# Editing a minibinder against shikimate kinase

Our target is shikimate kinase from a bacterium of the FCB group, an enzyme that phosphorylates shikimate on the way to the aromatic amino acids. The site is a mostly helical surface, where a stretch near the start of the chain lies beside the C-terminal helix.

The target's sequence: MAKNTIALAGAPCSGKTSVGRILSLYLNAKFIDTDLLIERKTGHTVPWIFRHQGEIAFRKIETEILSDIFGKTSVTTVVALGGGTLLNMDNLILVKENALLFTLAASVNTLVARDCGNRPLASDSHAFRQLMRQRKQHYLSLGNPIDTDNRSAEQVASAIMTAVLPLLSR

Our starting binder, 70 residues long: DKRLRQLKAALKRLLDRVAQAKNPKDVKEYAKIAKHLAKELKKYDPKAFEKFKKKNPKKFAEMYKKAKKQ

This is the structural model for those sequences.
């Protein structure tokens, strides 16, 4: 079966939501940011869920959301994933089986400089740098990297559009 | 030409969104995205770009106005 879902992975602050929104406009596709969808469905922020329910519960919520998204893939869809979503093996398998996966790559210095403000596992730049070093091999293992250093979100989305156009039906 | 068709279609959709959107943050975002697509189209096929621009003069003027630098 041809895939019509594009998934964006990458570290926090790598630009997944901004790039994903722009890419969906380029492709006339549905856009879903899984963290935002979780917040709408639960009524709680991602940091609140981590603090009060823990990571294991949060990853189960992610699995349920992903299963629902992939069960409804009749239209081209762009999905922006959370920074830790694919550390969970069930989520990794679901995404690899159901979507064209691209990983937004950025240097740690670039990620720190972007100051996106939503880092549920790290609250300052030192802790965030340590977390990103710990996760470096994870992001490298996901494949299909797209470099974001010194590029606008529009430029990154254009690169992904060029890569996926041959893979999508007309 | 698949890329030409995609660039023209995406630009048309973004110009329409600039004209129709009511939220000022969305209008500015769409205008910036449309400006980038216009540059890509101009680089890819300058003759098609000029033809497209001449067919859409009001929407191009609005795009540039709304994408103003900050």
């Amino acid at each position: 079966m041809a895939k019509n879902t594009i998934a964006l992975a990458g570290a926090p602050c790598s630009g997944k939501t901004s790039v994903g929104r722009i890419l969906s406009l380029y492709l006339n596709a549905k856009f879903i940011d899984t963290d935002l969808l979780i917040e709408r469905k639960t009524g709680h922020t991602v940091p609140w869920i981590f603090r009060h329910q823990g990571e294991i519960a949060f990853r189960k919520i992610e699995t349920e959301i992903l299963s629902d998204i992939f069960g409804k893939t009749s239209v081209t869809t762009v999905v922006a994933l959370g920074g830790g979503t694919l550390l969970n093996m069930d989520n990794l398998i679901l995404v690899k089986e159901n979507a064209l996966l691209f990983t937004l790559a950025a240097s740690v210095n670039t990620l720190v400089a972007r100051d996106c403000g939503n880092r549920p596992l790290a609250s300052d730049s030192h802790a965030f740098r340590q977390l990103m070093r710990q996760r470096k091999q994870h992001y490298l293992s996901l494949g299909n990297p797209i470099d974001t250093d010194n590029r606008s979100a529009e430029q990154v989305a254009s690169a992904i559009m060029t890569a996926v156009l041959p893979l999508l039906s007309r | 030409d698949k890329r030409l068709r995609q660039l023209k279609a995406a630009l048309k959709r973004l110009l329409d969104r600039v004209a129709q959107a009511k939220n000022p943050k969305d209008v500015k975002e769409y205008a910036k995205i449309a400006k980038h697509l216009a540059k890509e189209l101009k680089k890819y096929d300058p003759k098609a770009f000029e033809k497209f621009k001449k067919k859409n003069p009001k929407k191009f003027a609005e795009m540039y106005k709304k994408a103003k630098k900050q």

The structures and effects we will see are model predictions, plausible but untested by experiment.

The target offers a hydrophobic patch of I22, L25, Y26, L27, M161 and L165, bordered by polar residues such as R21, N28, E154, Q155 and S158. The binder meets it with two helices, and its E29 forms a salt bridge with the target's R21. Every edit is in the binder, and each variant is built on, and compared with, the running best.

## Q6Y + L14E + D26P

The likely effect of Q6Y + L14E + D26P is that binding gets weaker. The binder's Q6 had rested on the target's M161 and L165, its L14 grazed the target's L25, and its D26 had no lasting partner. The variant cannot be placed with confidence, so we can only infer causes: glutamate brings charge near a greasy surface, and proline may disturb helix 2.

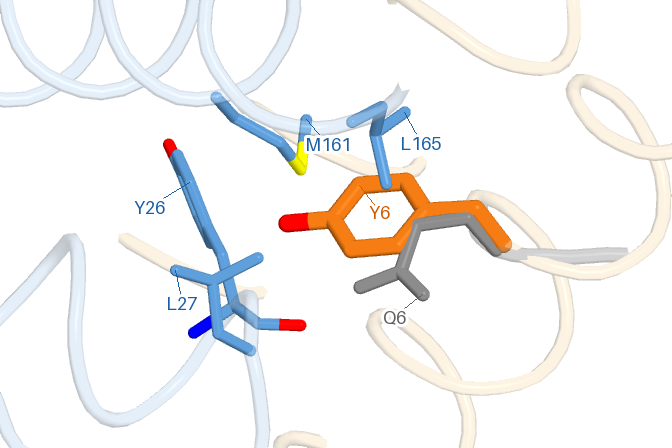
Q6Y, laid onto the earlier pose, near the target's Y26, L27, M161 and L165, with the old side chain gray, the new one orange and target residues blue. The close-ups each come from a single predicted structure, whose polar contacts are dashed; the discussion ignores those that don't recur across predictions.

## K2H + A10I + I33H

Our model estimates that K2H + A10I + I33H diminishes binding. Beforehand, the binder's K2 hydrogen-bonds to the backbone of the target's L165 and touches R170. The binder's A10 and I33 both lie against the target's Y26, with I33 also reaching I22. The new pose is uncertain, but a bulkier residue at 10 or a polar ring at 33 might suit that patch poorly.

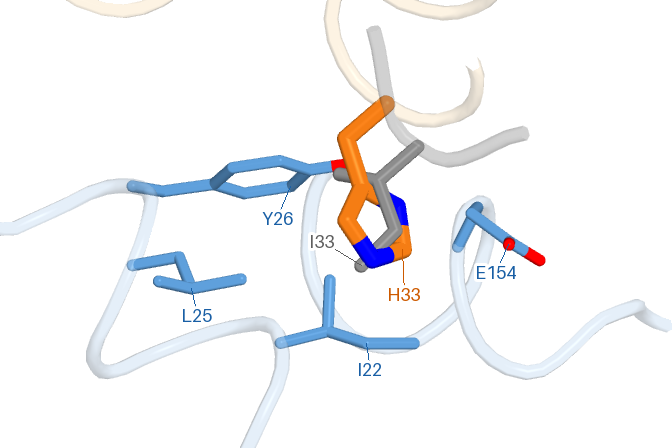
I33H beside the target's I22, L25, Y26 and E154.

## R13S + L14M + I33K

The binder with R13S + L14M + I33K is predicted to underperform the running best. Its original R13 hydrogen-bonds to the backbone of the target's L25 and Y26 and leans on N28. Methionine keeps position 14 hydrophobic, while lysine at 33 puts a charge where isoleucine met the target's I22 and Y26. That charge could be costly, though no reliable pose emerges to tell us.

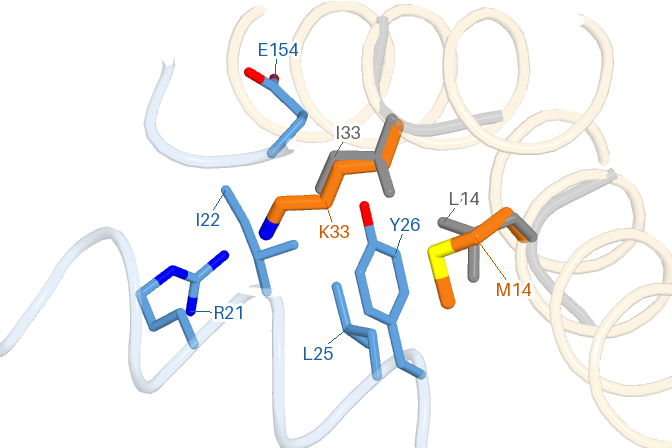
I33K and L14M, overlaid on the earlier pose, with the target's R21, I22, L25, Y26 and E154.

## Q6V + Y30M + H36M

In the Q6V + Y30M + H36M variant, the predicted interaction with the target is weakened. Besides shortening residue 6, we remove two rings from helix 2. Y30 had covered the target's L25, and H36 had touched the target's E154 and Q155 while hydrogen-bonding to S158. Flexible methionines may replace those flat surfaces badly, but the placement is doubtful and the edits cannot be separated.

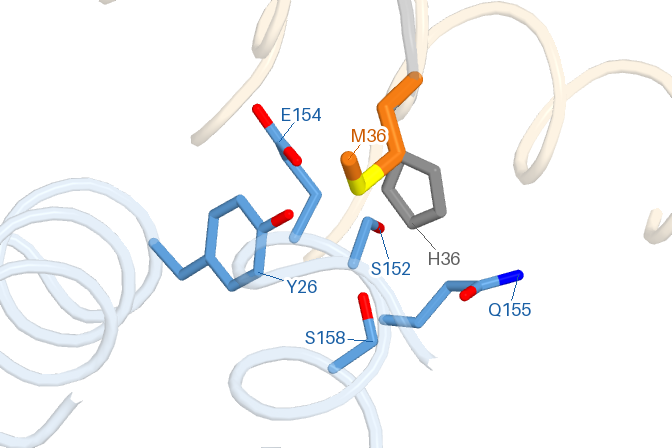
H36M, superposed on the earlier pose, near the target's S152, E154, Q155 and S158.

## K2W + Q6N + R13I

With K2W + Q6N + R13I, binding likely gets much weaker. All three sit on helix 1, and no convincing pose remains. Tryptophan and isoleucine cannot reproduce the hydrogen bonds that K2 and R13 made to the target's backbone, and asparagine has less reach toward the target's M161 and L165. Together, these changes may loosen that helix's hold.

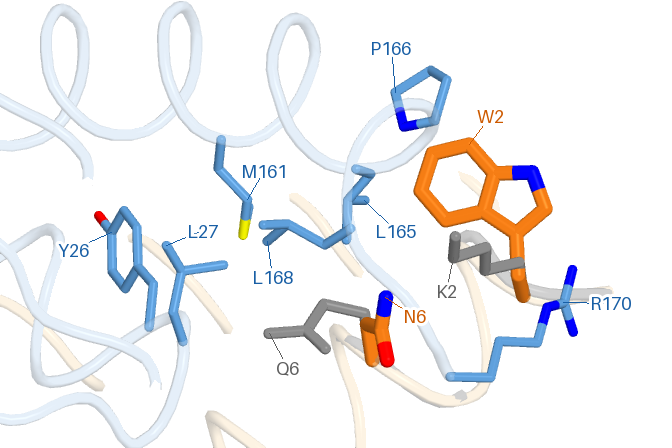
Q6N and K2W, laid onto the earlier pose, with the target's M161, L165, P166 and R170.

## K32L + I33V + L37A

Our model estimates that K32L + I33V + L37A reduces binding. The binder's K32 had no steady partner, but its I33 and L37 both pressed against the target's Y26. Trimming the two together may leave that ring poorly covered, a tentative reading because the model is unsure where this variant sits.

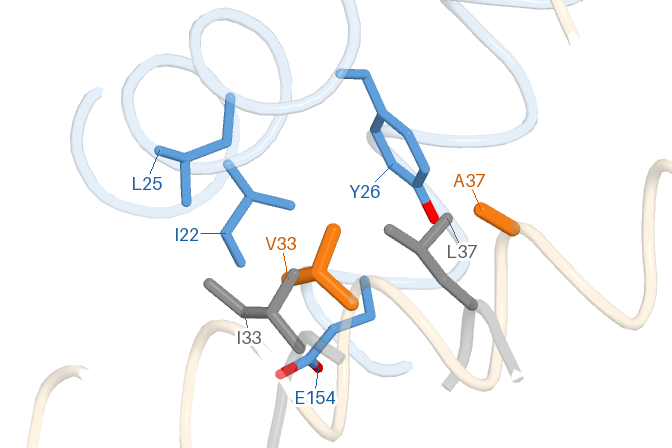
I33V and L37A near the target's I22, L25, Y26 and E154.

## Q6W + R13D + R17I

The binder with Q6W + R13D + R17I is expected to fall far short of the running best, and its pose is unresolved. Tryptophan adds considerable bulk by the target's M161 and L165. Aspartate cannot donate hydrogen bonds to backbone carbonyls as R13 could, and may be repelled by them. Isoleucine replaces an arginine that lay along the target's L25. Any of these could contribute.

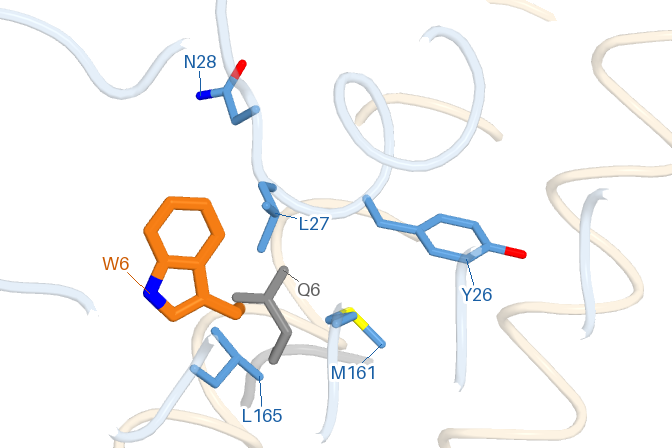
Q6W among the target's Y26, L27, N28, M161 and L165.

## K32M

In the K32M variant, the modelled interaction is essentially preserved. Neither lysine nor methionine holds a steady contact with the target from this spot on helix 2, which probably explains the indifference. We keep the lysine.

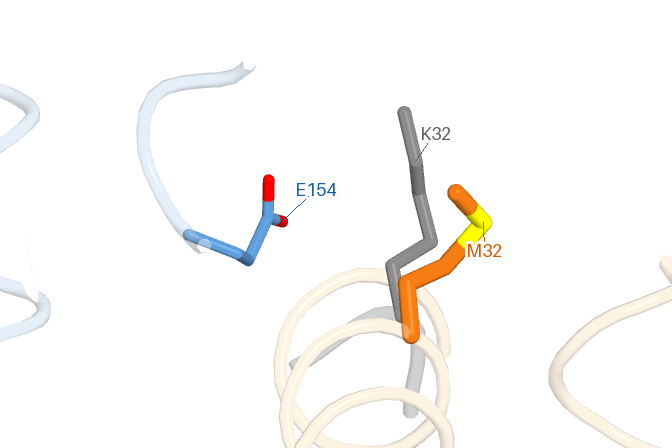
K32M with the target's E154.

## R13A

The likely effect of R13A is that binding gets neither stronger nor weaker. Alanine gives up the hydrogen bonds to the target's L25 and Y26 backbone and the contact with N28, while the binder's Q6 picks up the target's L27. So the arginine appears dispensable, and its loss alone is unlikely to explain the earlier setbacks. The running best stands.

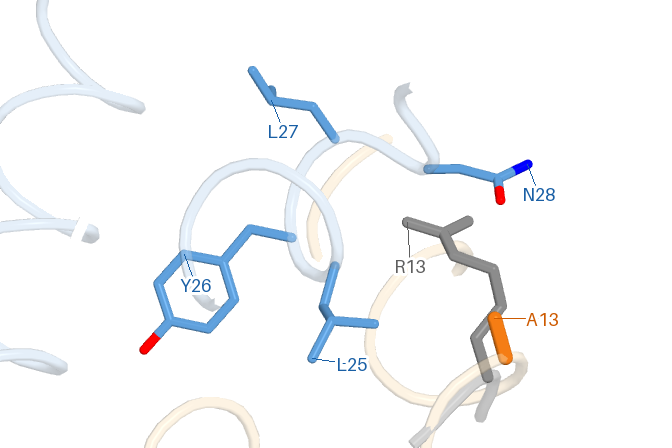
R13A beside the target's L25, Y26, L27 and N28.

## R13T + K32S + L37Q

Our model estimates that R13T + K32S + L37Q sharply diminishes binding, and it finds no dependable pose. The binder's positions 13 and 32 have each tolerated an edit, so suspicion falls on L37Q, which puts a polar amide where leucine met the target's Y26. Still, threonine and serine favor helices less than the residues they replace, and may share the blame.

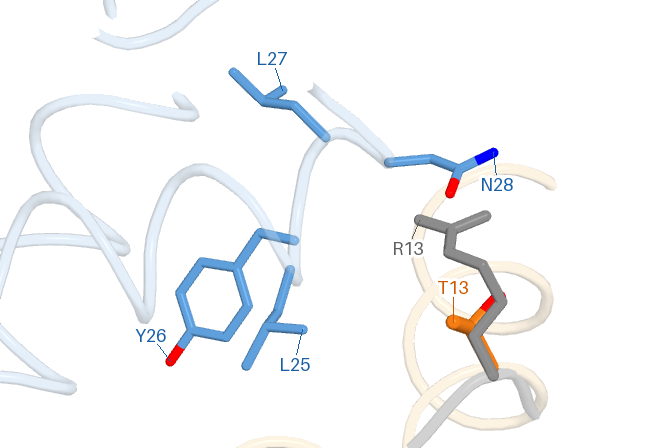
R13T, overlaid on the earlier pose, with the target's L25, Y26, L27 and N28.

## R17M + K32I + L37F

The binder with R17M + K32I + L37F is predicted to underperform the running best by a wide margin. All three new residues are hydrophobic, including those replacing R17 on the target's L25 and L37 on its Y26. Extra grease alone, then, does not seem to be enough. Phenylalanine may fit less well than leucine, though we have no trustworthy pose to check.

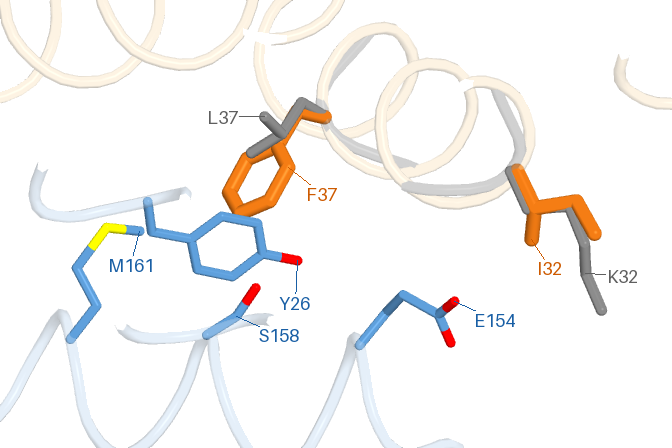
L37F and K32I, superposed on the earlier pose, near the target's Y26, E154, S158 and M161.

## R13N + R17H + K32R

In the R13N + R17H + K32R variant, the predicted interaction is strengthened. The binder's N13 keeps the hydrogen bond to the target's Y26 backbone and the contact with N28, losing the bond to L25. Its H17 lies on the target's L25, as arginine did, and its R32 has no steady partner. Elsewhere, the binder's A10 gains the target's M161.

Perhaps shorter side chains let helix 1 settle closer, but we cannot credit any one edit. All three carry forward in the new running best.

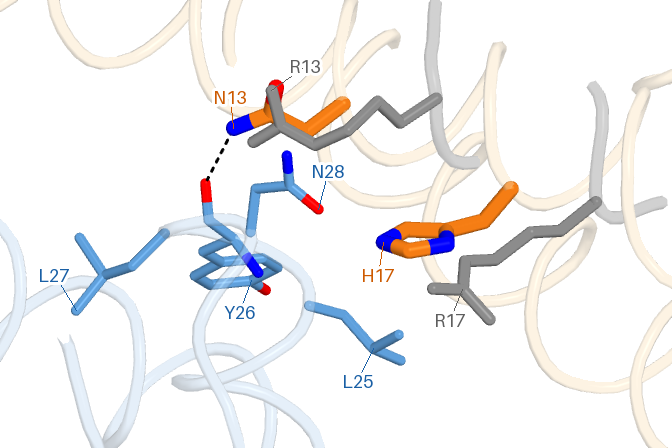
R13N and R17H with the target's L25, Y26, L27 and N28.

## Q6L + L14V + H17Y

With Q6L + L14V + H17Y, binding likely stays about the same. The binder's L6 touches the target's M161 as well as L165, where glutamine now reaches only L165. Its V14 rests on the target's L25 and Y26, just as leucine does in the running best. Its Y17 keeps the target's L25 and adds a hydrogen bond to N28. These additions bring no clear predicted gain, and we leave the edits behind.

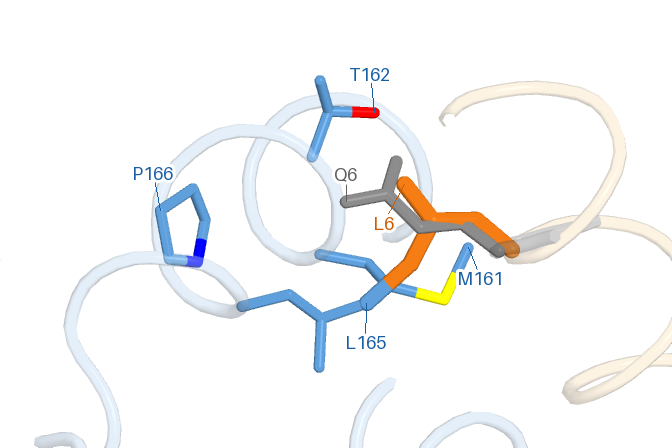
Q6L near the target's M161, T162, L165 and P166.

## H36F

Our model estimates that H36F greatly boosts binding. In the running best, the binder's H36 touches only the target's E154. Phenylalanine spreads across E154, Q155 and S158, although the binder's E40 loses a hydrogen bond to S158.

Here the credit belongs to one edit. Why a nonpolar ring against polar residues? Their side chains have carbon portions too, and phenylalanine can plausibly cover these without burying polar atoms of its own. F36 joins the running best.

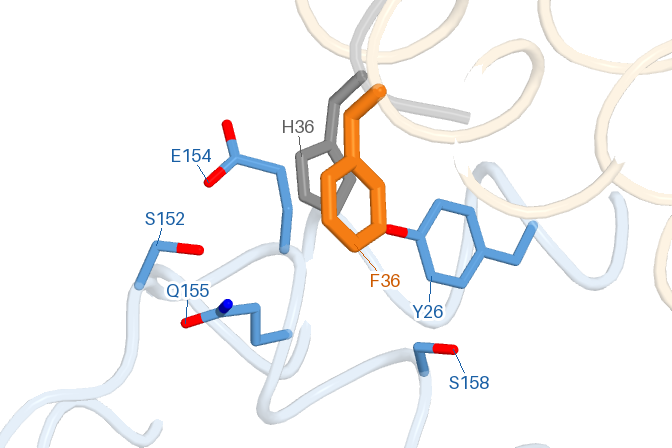
H36F with the target's Y26, E154, Q155 and S158.

## V27I + Y30R + I33A

The binder with V27I + Y30R + I33A is predicted to fall well below the running best. Its position 27 has no steady target contact either way. Arginine at 30 only brushes the target's L25, which tyrosine had covered, and alanine at 33 keeps the target's Y26 but loses I22 and E154.

Helix 1 also slips: K2 leaves the target's L165, and N13 loses its bond to the target's Y26 backbone. Thinning two neighboring contacts at once may unsettle the whole fit.

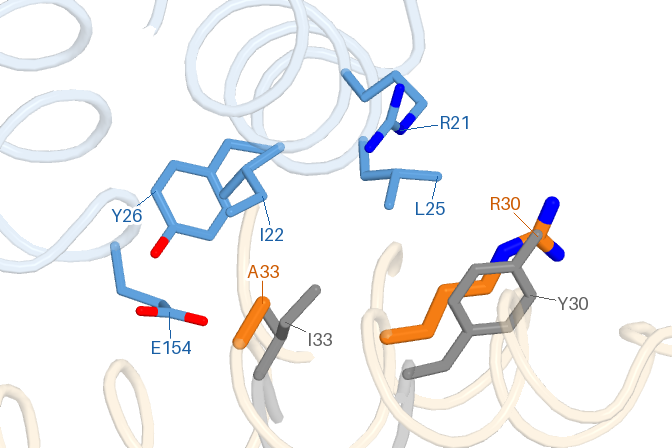
I33A and Y30R near the target's R21, I22, L25, Y26 and E154.

## R5E + L14V + I33A

In the R5E + L14V + I33A variant, the interaction is predicted to strengthen. The binder's position 5 has no steady target contact before or after, V14 keeps the target's L25 and Y26, and A33 only skims the target's I22, L25, Y26 and E154. The binder's D26 gains a salt bridge to the target's R21, while its K2 and Q6 let go of L165 and M161, respectively.

Notice that I33A appears in both this variant and the previous one, so the previous drop may owe more to Y30R. With Y30 present, smaller residues may let the binder shift toward the target's R21, though no edit is isolated. All three carry forward.

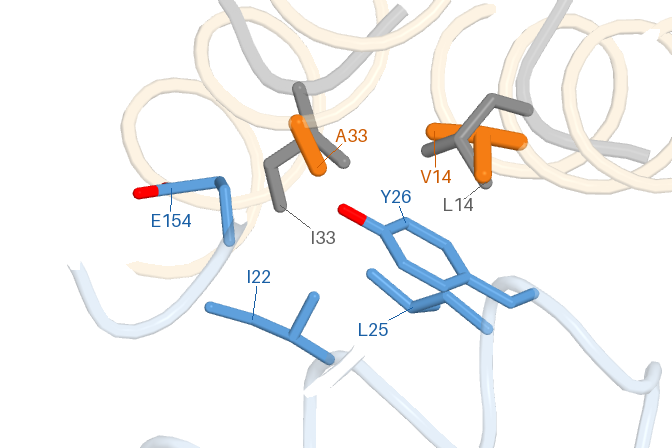
I33A and L14V with the target's I22, L25, Y26 and E154.

## Q6L + H17F + V27I

The likely effect of Q6L + H17F + V27I is that binding barely changes. Leucine at 6 again adds the target's M161, and the binder's K2 regains the target's L165. Phenylalanine at 17 touches the target's L25 and N28, but gives up the hydrogen bond that H17 now makes to N28. The binder's I27 has no steady partner. Gains and losses may cancel, and the running best stays.

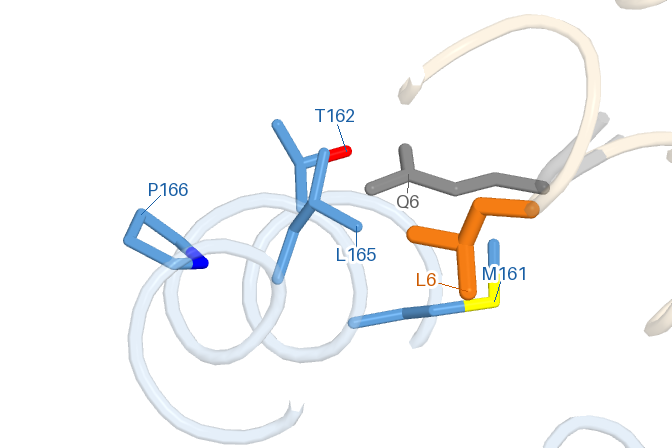
Q6L beside the target's M161, T162, L165 and P166.

## The overall best design

Our best design carries R5E + R13N + L14V + R17H + K32R + I33A + H36F. It is predicted to bind far better than the start, with a confidently modelled interface.

Its sequence: DKRLEQLKAALKNVLDHVAQAKNPKDVKEYARAAKFLAKELKKYDPKAFEKFKKKNPKKFAEMYKKAKKQ

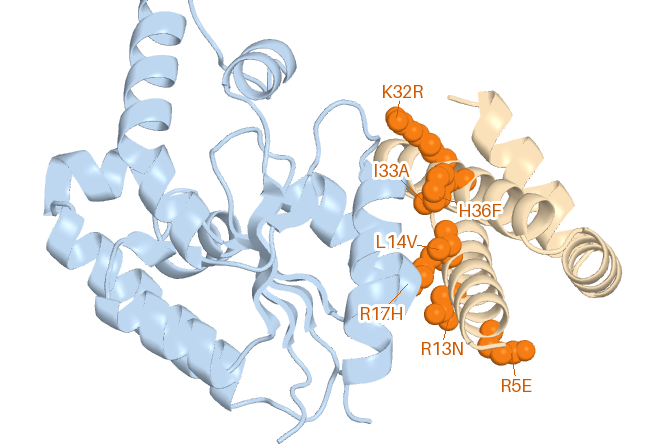
The whole final complex, with the target pale blue, the binder pale orange and the side chains that differ from the start as orange spheres.

## What this target wants

The predictions favor a close, largely nonpolar fit over the target's L25 and Y26, supplied by the binder's A10, V14, Y30 and L37. Position 33 can be as small as alanine in the right company. Beside this core, they favor phenylalanine at 36, lying across the target's E154, Q155 and S158, the clearest single gain.

Around the rim, the favored design uses polar partners. Its N13 hydrogen-bonds to the target's Y26 backbone, its H17 to N28 and its R3 to T162. Its D26 and E29 form salt bridges with the target's R21, and its R32 with E154. Some of this looks flexible: position 6, on the target's L165, accepts glutamine or leucine, and position 17 accepts several rings.

The predictions argue against replacing the binder's Y30 or L37, putting charge or polarity at 33, and adding aromatic bulk at 6. Those warnings come from combined edits, mostly with uncertain poses, so we should hold them more loosely than the case for F36.